The surface this antibody Fv covers combines the N-terminal loop and neighbouring strands of its target with one side of a helix and the loop that follows. The target is the carboxylesterase BioH from Gammaproteobacteria, a biotin synthesis protein, and the sequence used may be only part of it. Every structure and every effect on binding described here is computed, with nothing measured.

Target: MNNIWWQTKGQGNVHLVLLHGWGLNAEVWRCIDEELSSHFTLHLVDLPGFGRSRGFGALSLADMAEAVLQQAPDKAIWLGWSLGGLVASQIALTHPERVQALVTVASSPLF

Starting Fv: VH: EVQLVESGGGLIQPGGSLRLSCAASGFKIKFVDISWVRQAPGKGLEWVSVIYLSGDTDYADSVKGRFTISRDNSKNTLYLQMSSLRAEDTAVYYCARDQQNFLAYWGQGTMVTVSS VL: DIQMTQSPFTLSASVGDRVTITCRASQSIGNNLNWYQQKPGKAPKLLIYAASVRASGVPSRFSGSESGTDFTLTISSLQPEDFATYYCQQSYSASSTFGQGTKVEIK

Here is the predicted structure of the unmutated complex.
Amino acid sequence: MNNIWWQTKGQGNVHLVLLHGWGLNAEVWRCIDEELSSHFTLHLVDLPGFGRSRGFGALSLADMAEAVLQQAPDKAIWLGWSLGGLVASQIALTHPERVQALVTVASSPLF
Amino acid sequence: EVQLVESGGGLIQPGGSLRLSCAASGFKIKFVDISWVRQAPGKGLEWVSVIYLSGDTDYADSVKGRFTISRDNSKNTLYLQMSSLRAEDTAVYYCARDQQNFLAYWGQGTMVTVSS
Amino acid sequence: DIQMTQSPFTLSASVGDRVTITCRASQSIGNNLNWYQQKPGKAPKLLIYAASVRASGVPSRFSGSESGTDFTLTISSLQPEDFATYYCQQSYSASSTFGQGTKVEIK
């Protein structure tokens, strides 16, 4: 499959984009996505080259960030784990107007 | 500012060919999916074709084998090559940017009339 | 193909009315359902995506909901600028399909 996989849950006024780590996919968020979606509009994504977002060659961090950002809501809280934290940080540095807040986490909520 | 501007519409006879263009600005088409959607006069919306950011394409059954969607990333432009045109292809043709499986941005449309 | 059956075809209403438009999918599509507004001579405008999420800048009087394969667009208090044609669209499959449209007219 050659397009980026997304799933939207909830309808809160504040948008939250969840970015997984290297070698994983958006399923890492399943244990908390119901609780979060009761407060936010969640945007779950498999980063290009991972999970259901297959068919991509090697992308630079900047190109991965741009591809994700161009399909993301106009303004959101960005939460990233590991590689996802780097993608979110790249977006916050290059497009600060799109980022309401940046959250980076050291460990996955899915163990 | 995101903009999409279609051009290339006009009057053509049945069996003829026409190429539509959609000039994009405010974003890079290489990073998104972009579709053609048409609307016959007084009728509803009909999806025609999509080109994915990967370069893969899909078409509605009504146009398969006759229409080809393509893009030129260096010119930031989407194309629809139409051939073997029929009267039922008469419509306003819109290009639309896909964002998470919804069409967030639309051009103004270009009119194609297929008539003898 | 996934068929989208939209009703009513035409709806007459007055300013201030609560308006409900429905769309039924021929199979399960999850929340992969979008709503668009179109005024004469203009391109469609996205109102709702993911069945219930308002697009940026869309007034809060517009809301979407789902129950199984039935989807509803509600306008809680119709305004003069809301007289238009409304379309649902499934985005579950690559071959996206639109409903036939609902024209909302002045009573």

Numbering is sequential along each chain. Binder residues carry HC or LC, for heavy or light chain, and unprefixed residues are the target's.

At the start, HC F31 in CDR-H1 lies along the helix at D63, E66, A67 and Q70. In CDR-H2, HC L53 nestles against N3, I4 and F56. From CDR-H3, HC Q100 hydrogen-bonds to T8, H43 and the Q71 backbone, while the light chain meets the strands at T8, T41 and H43. This design is the initial running best, and each candidate is built on and compared with the running best of the moment.

The first candidate, HC F27Y + HC L53R + HC D56N, is predicted to be severely damaging. The model cannot place it reliably, so there are no new contacts to read. HC F27 only grazes Q70 and HC D56 bonds to N2. My suspicion falls on the arginine, which brings a charge to the hydrophobic I4 and F56.

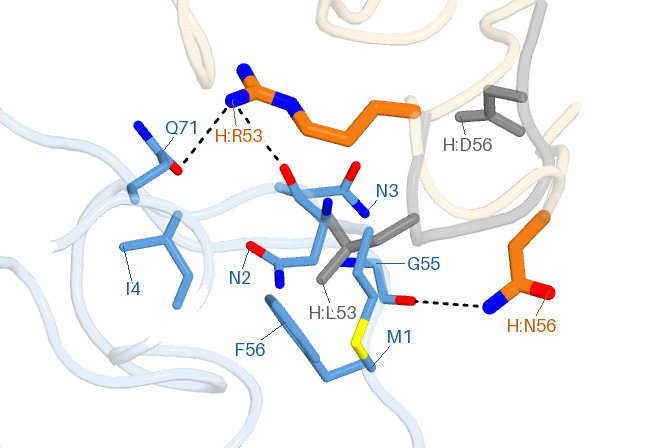
HC L53R and HC D56N near N2, N3, I4 and F56, with old side chains gray, new ones orange and target residues blue. Throughout, dashed lines are the polar contacts of just the one model drawn; the discussion ignores those that don't recur across predictions.

HC L53K + HC Y105T is far less likely to bind, by the model, and also lacks a dependable pose. HC Y105, in CDR-H3, has only a glancing contact with D74 to lose, so a charge replacing the leucine is again the likelier cause.

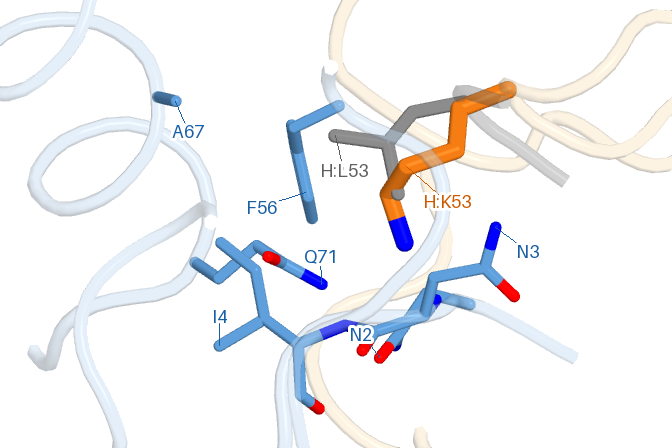
HC L53K beside N3, I4 and F56.

HC F27L + HC F31E + HC S54R + LC S56N is expected to hurt badly. No trustworthy complex emerges. Glutamate would replace an aromatic ring beside the acidic D63 and E66, inviting repulsion, while arginine replaces a small serine bonded to the N2 backbone. Either could be responsible; the other two positions hardly touch the target.

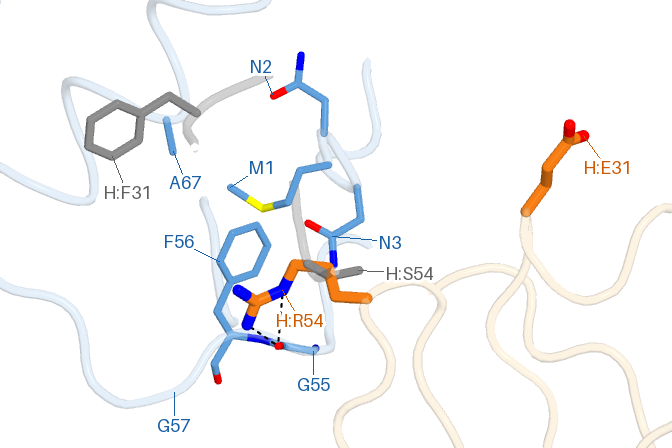
HC S54R and HC F31E with N2, F56 and A67.

With HC F27W + HC L53F + LC V53L, the predicted damage is again large, and the binding mode is uncertain. All three stay hydrophobic but grow, at Q70, the I4/F56 patch and T41 respectively, so shape may matter as well as polarity.

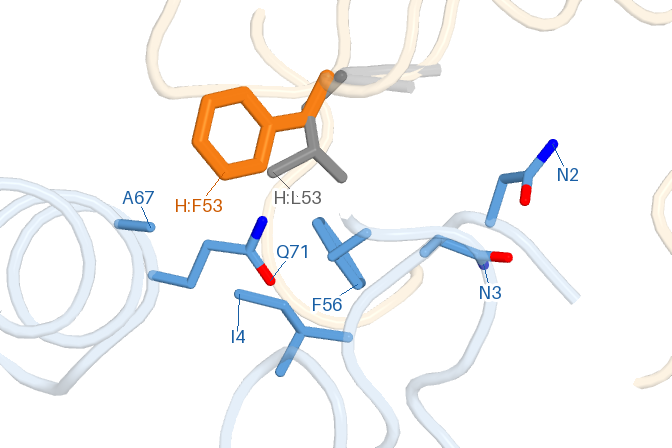
HC L53F, overlaid on the earlier design's pose, near N3, I4 and F56.

HC Y52V + LC R54K is predicted to be tolerated, leaving the running best in place. The valine in CDR-H2 keeps contact with N3 and adds M1, and HC D33 gains a hydrogen bond to N3, though HC L53 slips off I4. LC position 54, in CDR-L2, has no lasting contact either way. An aromatic ring seems dispensable at HC position 52.

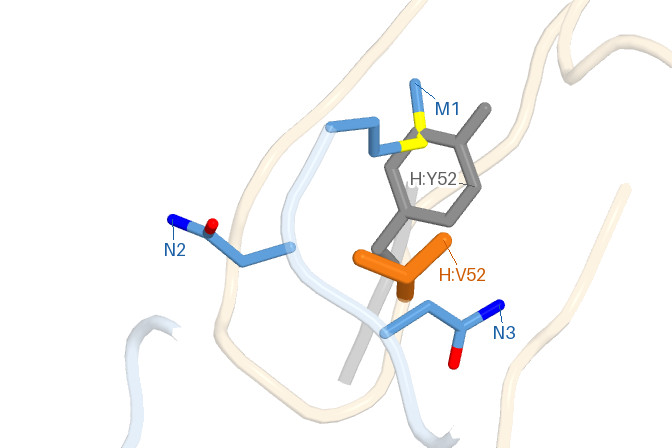
HC Y52V next to M1, N2 and N3.

The model makes HC L53R + LC Y49F much less likely to bind and finds no convincing placement. The framework substitution merely removes a hydroxyl from the ring against H43, which points once more to arginine being unsuited to I4 and F56.

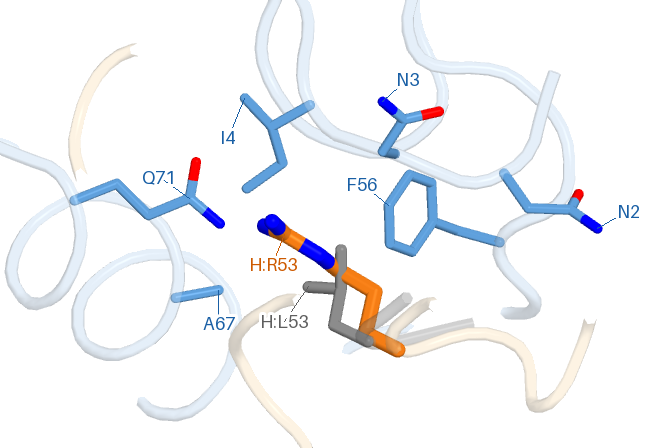
HC L53R, superposed on the earlier design's pose, beside I4 and F56.

HC D33N + HC Y52W + HC Q99K + LC R54L is predicted to be advantageous and becomes the running best. The lysine in CDR-H3 preserves the glutamine's contact with Q71 and bond to the A72 backbone, and adds a salt bridge to D74, albeit near the like charge of R98. HC N33 turns a marginal contact with N3 into a hydrogen bond, and the tryptophan covers M1 as well as N3. LC L54 stays off the target. The salt bridge is an attractive explanation, but the credit belongs to the set.

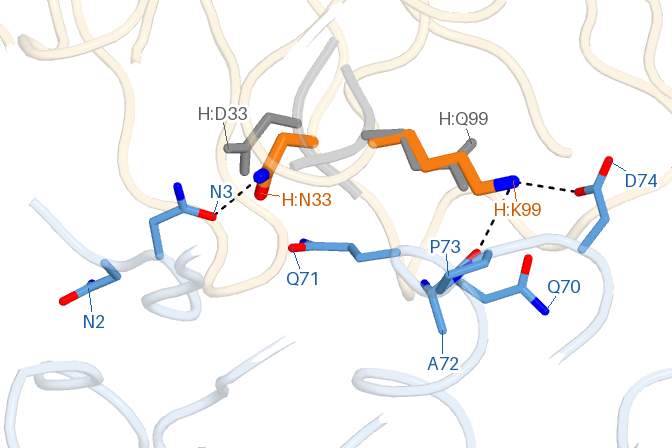
HC Q99K and HC D33N with N3, Q71, A72 and D74.

HC F31H + HC L53H + HC D56F is expected to hurt considerably, and its pose is unresolved. Polar imidazoles replace the nonpolar side chains on both the helix and the I4/F56 patch, plausibly weakening both. Phenylalanine also cannot make the aspartate's hydrogen bond to N2.

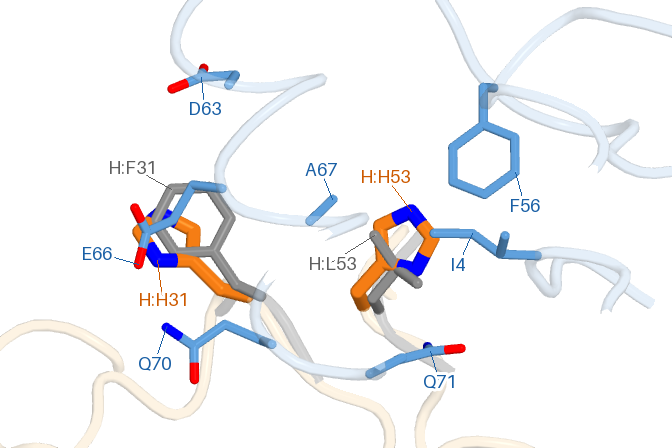
HC L53H and HC F31H, laid onto the earlier design's pose, with I4, F56, D63 and E66.

Heavy damage is predicted for HC N33L + HC W52Y + LC A50W + LC A94I. The leucine touches N3 without bonding to it, and the tyrosine keeps only M1, which the isoleucine in CDR-L3 also reaches. The tryptophan in CDR-L2 spreads over W6, Q7 and T8, where alanine meets just T8. I infer that the extra coverage is a poor fit or fails to offset the losses at N3.

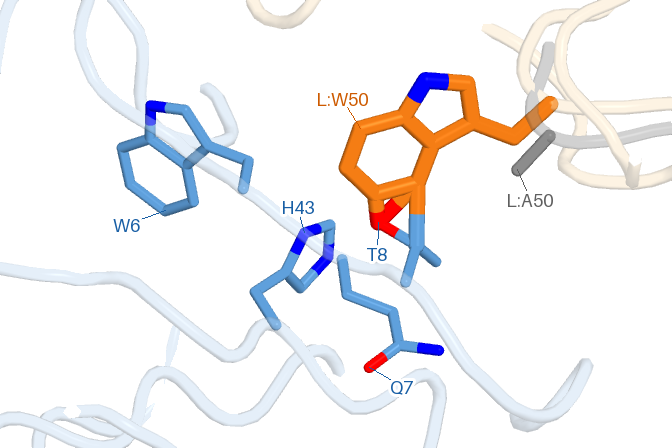
LC A50W against W6, Q7 and T8.

HC F31Y + HC Q100M + LC A50Q + LC A94F is, by the model, far less likely to bind. There are new hydrogen bonds, from HC Y31 to D63 and from LC Q50 to the backbone of W6 and T8, while LC F94 only brushes M1. But methionine, although it rests against W6, H43 and P73, loses the glutamine's bonds to T8, H43 and Q71. LC N31 and LC V53 also let go of T8 and T41. Those losses probably outweigh the gains.

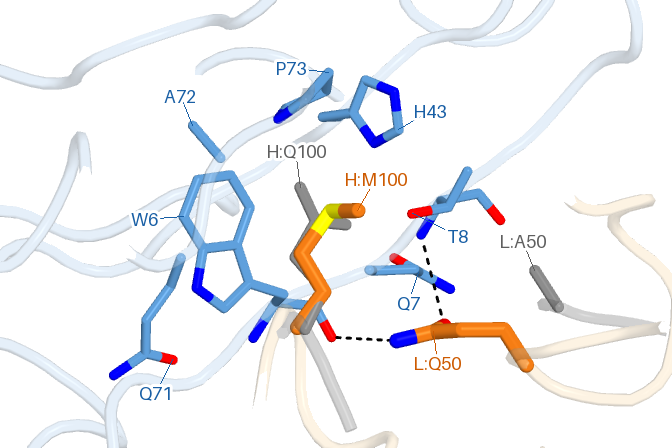
HC Q100M and LC A50Q among W6, T8, H43 and Q71.

HC N101Y + LC A55G + LC A94V is expected to help, and is carried forward as the running best. In CDR-H3, the asparagine's bond to N3 gives way to a tyrosine that lies against W6 and bonds to the backbone of I4 and W6. Neither new light-chain residue holds the target, although LC S56 now bonds to D74. The tyrosine is the likeliest contributor, offering both an aromatic surface and a hydroxyl.

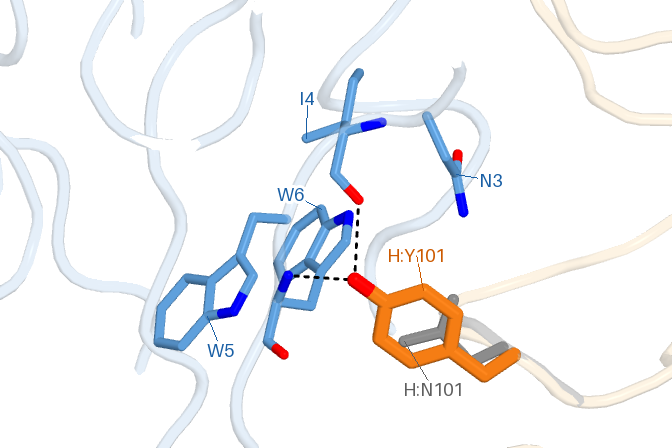
HC N101Y alongside N3, I4 and W6.

HC W52N + HC L53F + LC A50Y is predicted to be very damaging. The phenylalanine still meets I4 and F56, the new tyrosine still meets T8, and the asparagine trades the tryptophan's contact with N3 for M1 and a bond to the N2 backbone. Meanwhile HC Y101 loses its hold on W6, suggesting that the altered bulk disturbs the fit nearby.

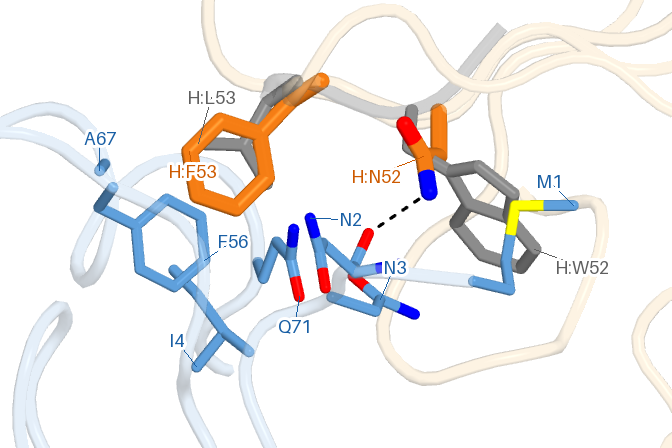
HC L53F and HC W52N with N2, N3, I4 and F56.

HC D98Q + LC G30D is more likely to bind, by the model, and takes over as the running best. The contacts do not really explain why. HC Q98 in CDR-H3 only skims N3, and LC D30 in CDR-L1 has no stable partner. The HC Q100 backbone gains a bond to Q71, while HC Y101 loses its bond to I4.

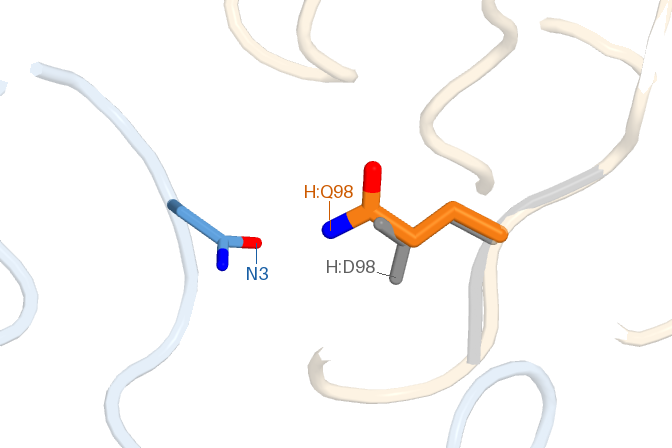
HC D98Q near N3.

HC V32T + HC R97L + HC Q100H is expected to hurt. Threonine keeps the valine's contact with Q70, but leucine forfeits the arginine's bonds to the side chain and backbone of that residue. Histidine retains the Q71 bonds and makes one to W6, yet gives up T8 and H43, and LC Y49 leaves H43 too. The lost polar contacts from CDR-H3 are the probable cost.

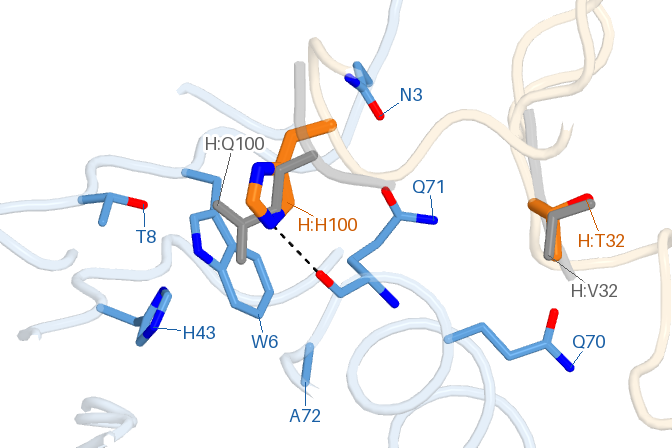
HC Q100H and HC V32T with W6, T8, H43, Q70 and Q71.

HC F27Y + HC D56Y + LC N31G is predicted to be tolerated, with no clear gain, and is not kept. The tyrosines reproduce the old contacts, a faint one with Q70 and a closer one with N2. Glycine drops the bond to the T8 backbone, which therefore looks expendable here.

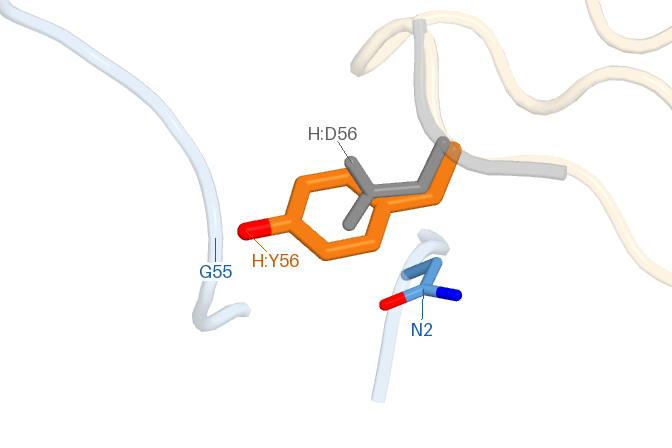
HC D56Y near N2 and G55.

HC F31K + HC Q100T + LC N31S is expected to hurt greatly, and the model cannot settle on a complex. Lysine might seem suited to D63 and E66, but it removes the ring from the helix, and threonine is probably too short to span T8, H43 and Q71. Since LC N31 could be spared before, I suspect the heavy-chain pair.

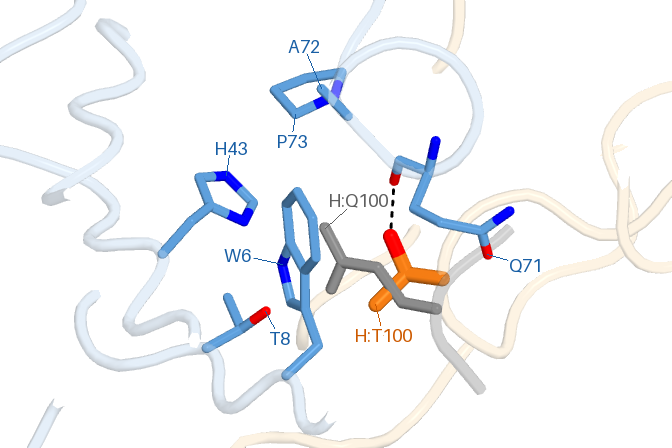
HC Q100T among W6, T8, H43 and Q71.

For HC Q100Y + LC V94W, the model predicts severe damage. LC position 94 is off the target before and after, making the tyrosine the natural suspect. It lies against W6, H43, Q71, A72 and P73 but makes none of the glutamine's side-chain hydrogen bonds. Broader contact apparently cannot replace the amide.

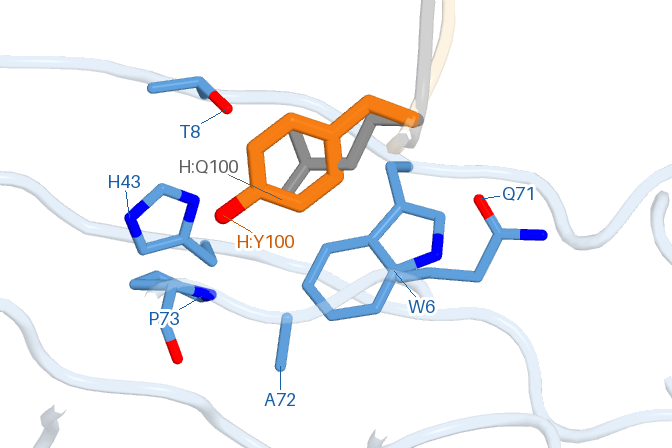
HC Q100Y surrounded by W6, T8, H43, Q71 and P73.

HC F31L + HC V32Q + HC L53V + LC Y49Q is less likely to bind, by the model. Valine preserves the I4 and F56 contacts, and HC Q32 bonds to Q70. However, HC L31 leaves D63 and A67 for E66 and Q70, LC Q49 abandons H43, and HC R97 loses the Q70 backbone. Removing the two aromatic rings may account for the decline.

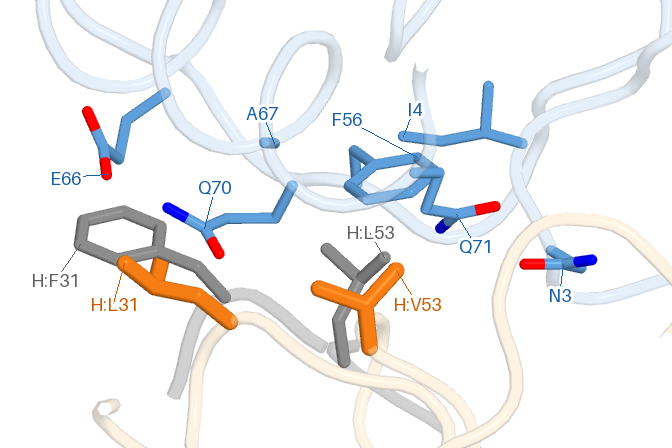
HC L53V and HC F31L with I4, F56, E66 and Q70.

The best design overall carries HC D33N + HC Y52W + HC D98Q + HC Q99K + HC N101Y + LC G30D + LC R54L + LC A55G + LC A94V. It is far more likely to bind than the start, by the model, and its interface is predicted with confidence.

Final Fv: VH: EVQLVESGGGLIQPGGSLRLSCAASGFKIKFVNISWVRQAPGKGLEWVSVIWLSGDTDYADSVKGRFTISRDNSKNTLYLQMSSLRAEDTAVYYCARQKQYFLAYWGQGTMVTVSS VL: DIQMTQSPFTLSASVGDRVTITCRASQSIDNNLNWYQQKPGKAPKLLIYAASVLGSGVPSRFSGSESGTDFTLTISSLQPEDFATYYCQQSYSVSSTFGQGTKVEIK

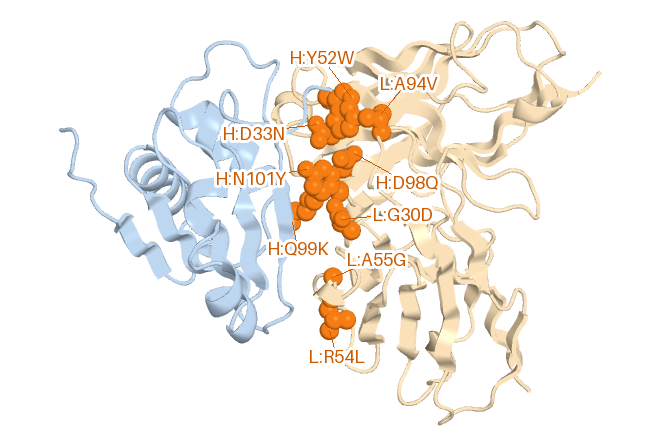
The final complex, with the target pale blue, the binder pale orange and side chains that differ from the start as orange spheres.

Substitutions always come in groups here, so preferences at single positions are inferences. The predictions favor a CDR-H3 that matches the target's polar groups: arginine at HC 97 for Q70, lysine at HC 99 for D74, glutamine at HC 100 for T8, H43 and Q71, and tyrosine at HC 101 for W6. Around it, they favor phenylalanine at HC 31 on the helix, leucine at HC 53 against I4 and F56, and asparagine at HC 33 with tryptophan at HC 52 near N3. On the strands, they favor tyrosine at LC 49 against H43 and a small alanine at LC 50 over T8, with more latitude at HC 27, HC 56 and LC 31. They argue against charges or rings at HC 53, charges at HC 31, bulk at LC 50, and trading the hydrogen bonds of HC Q100 for a larger contact surface.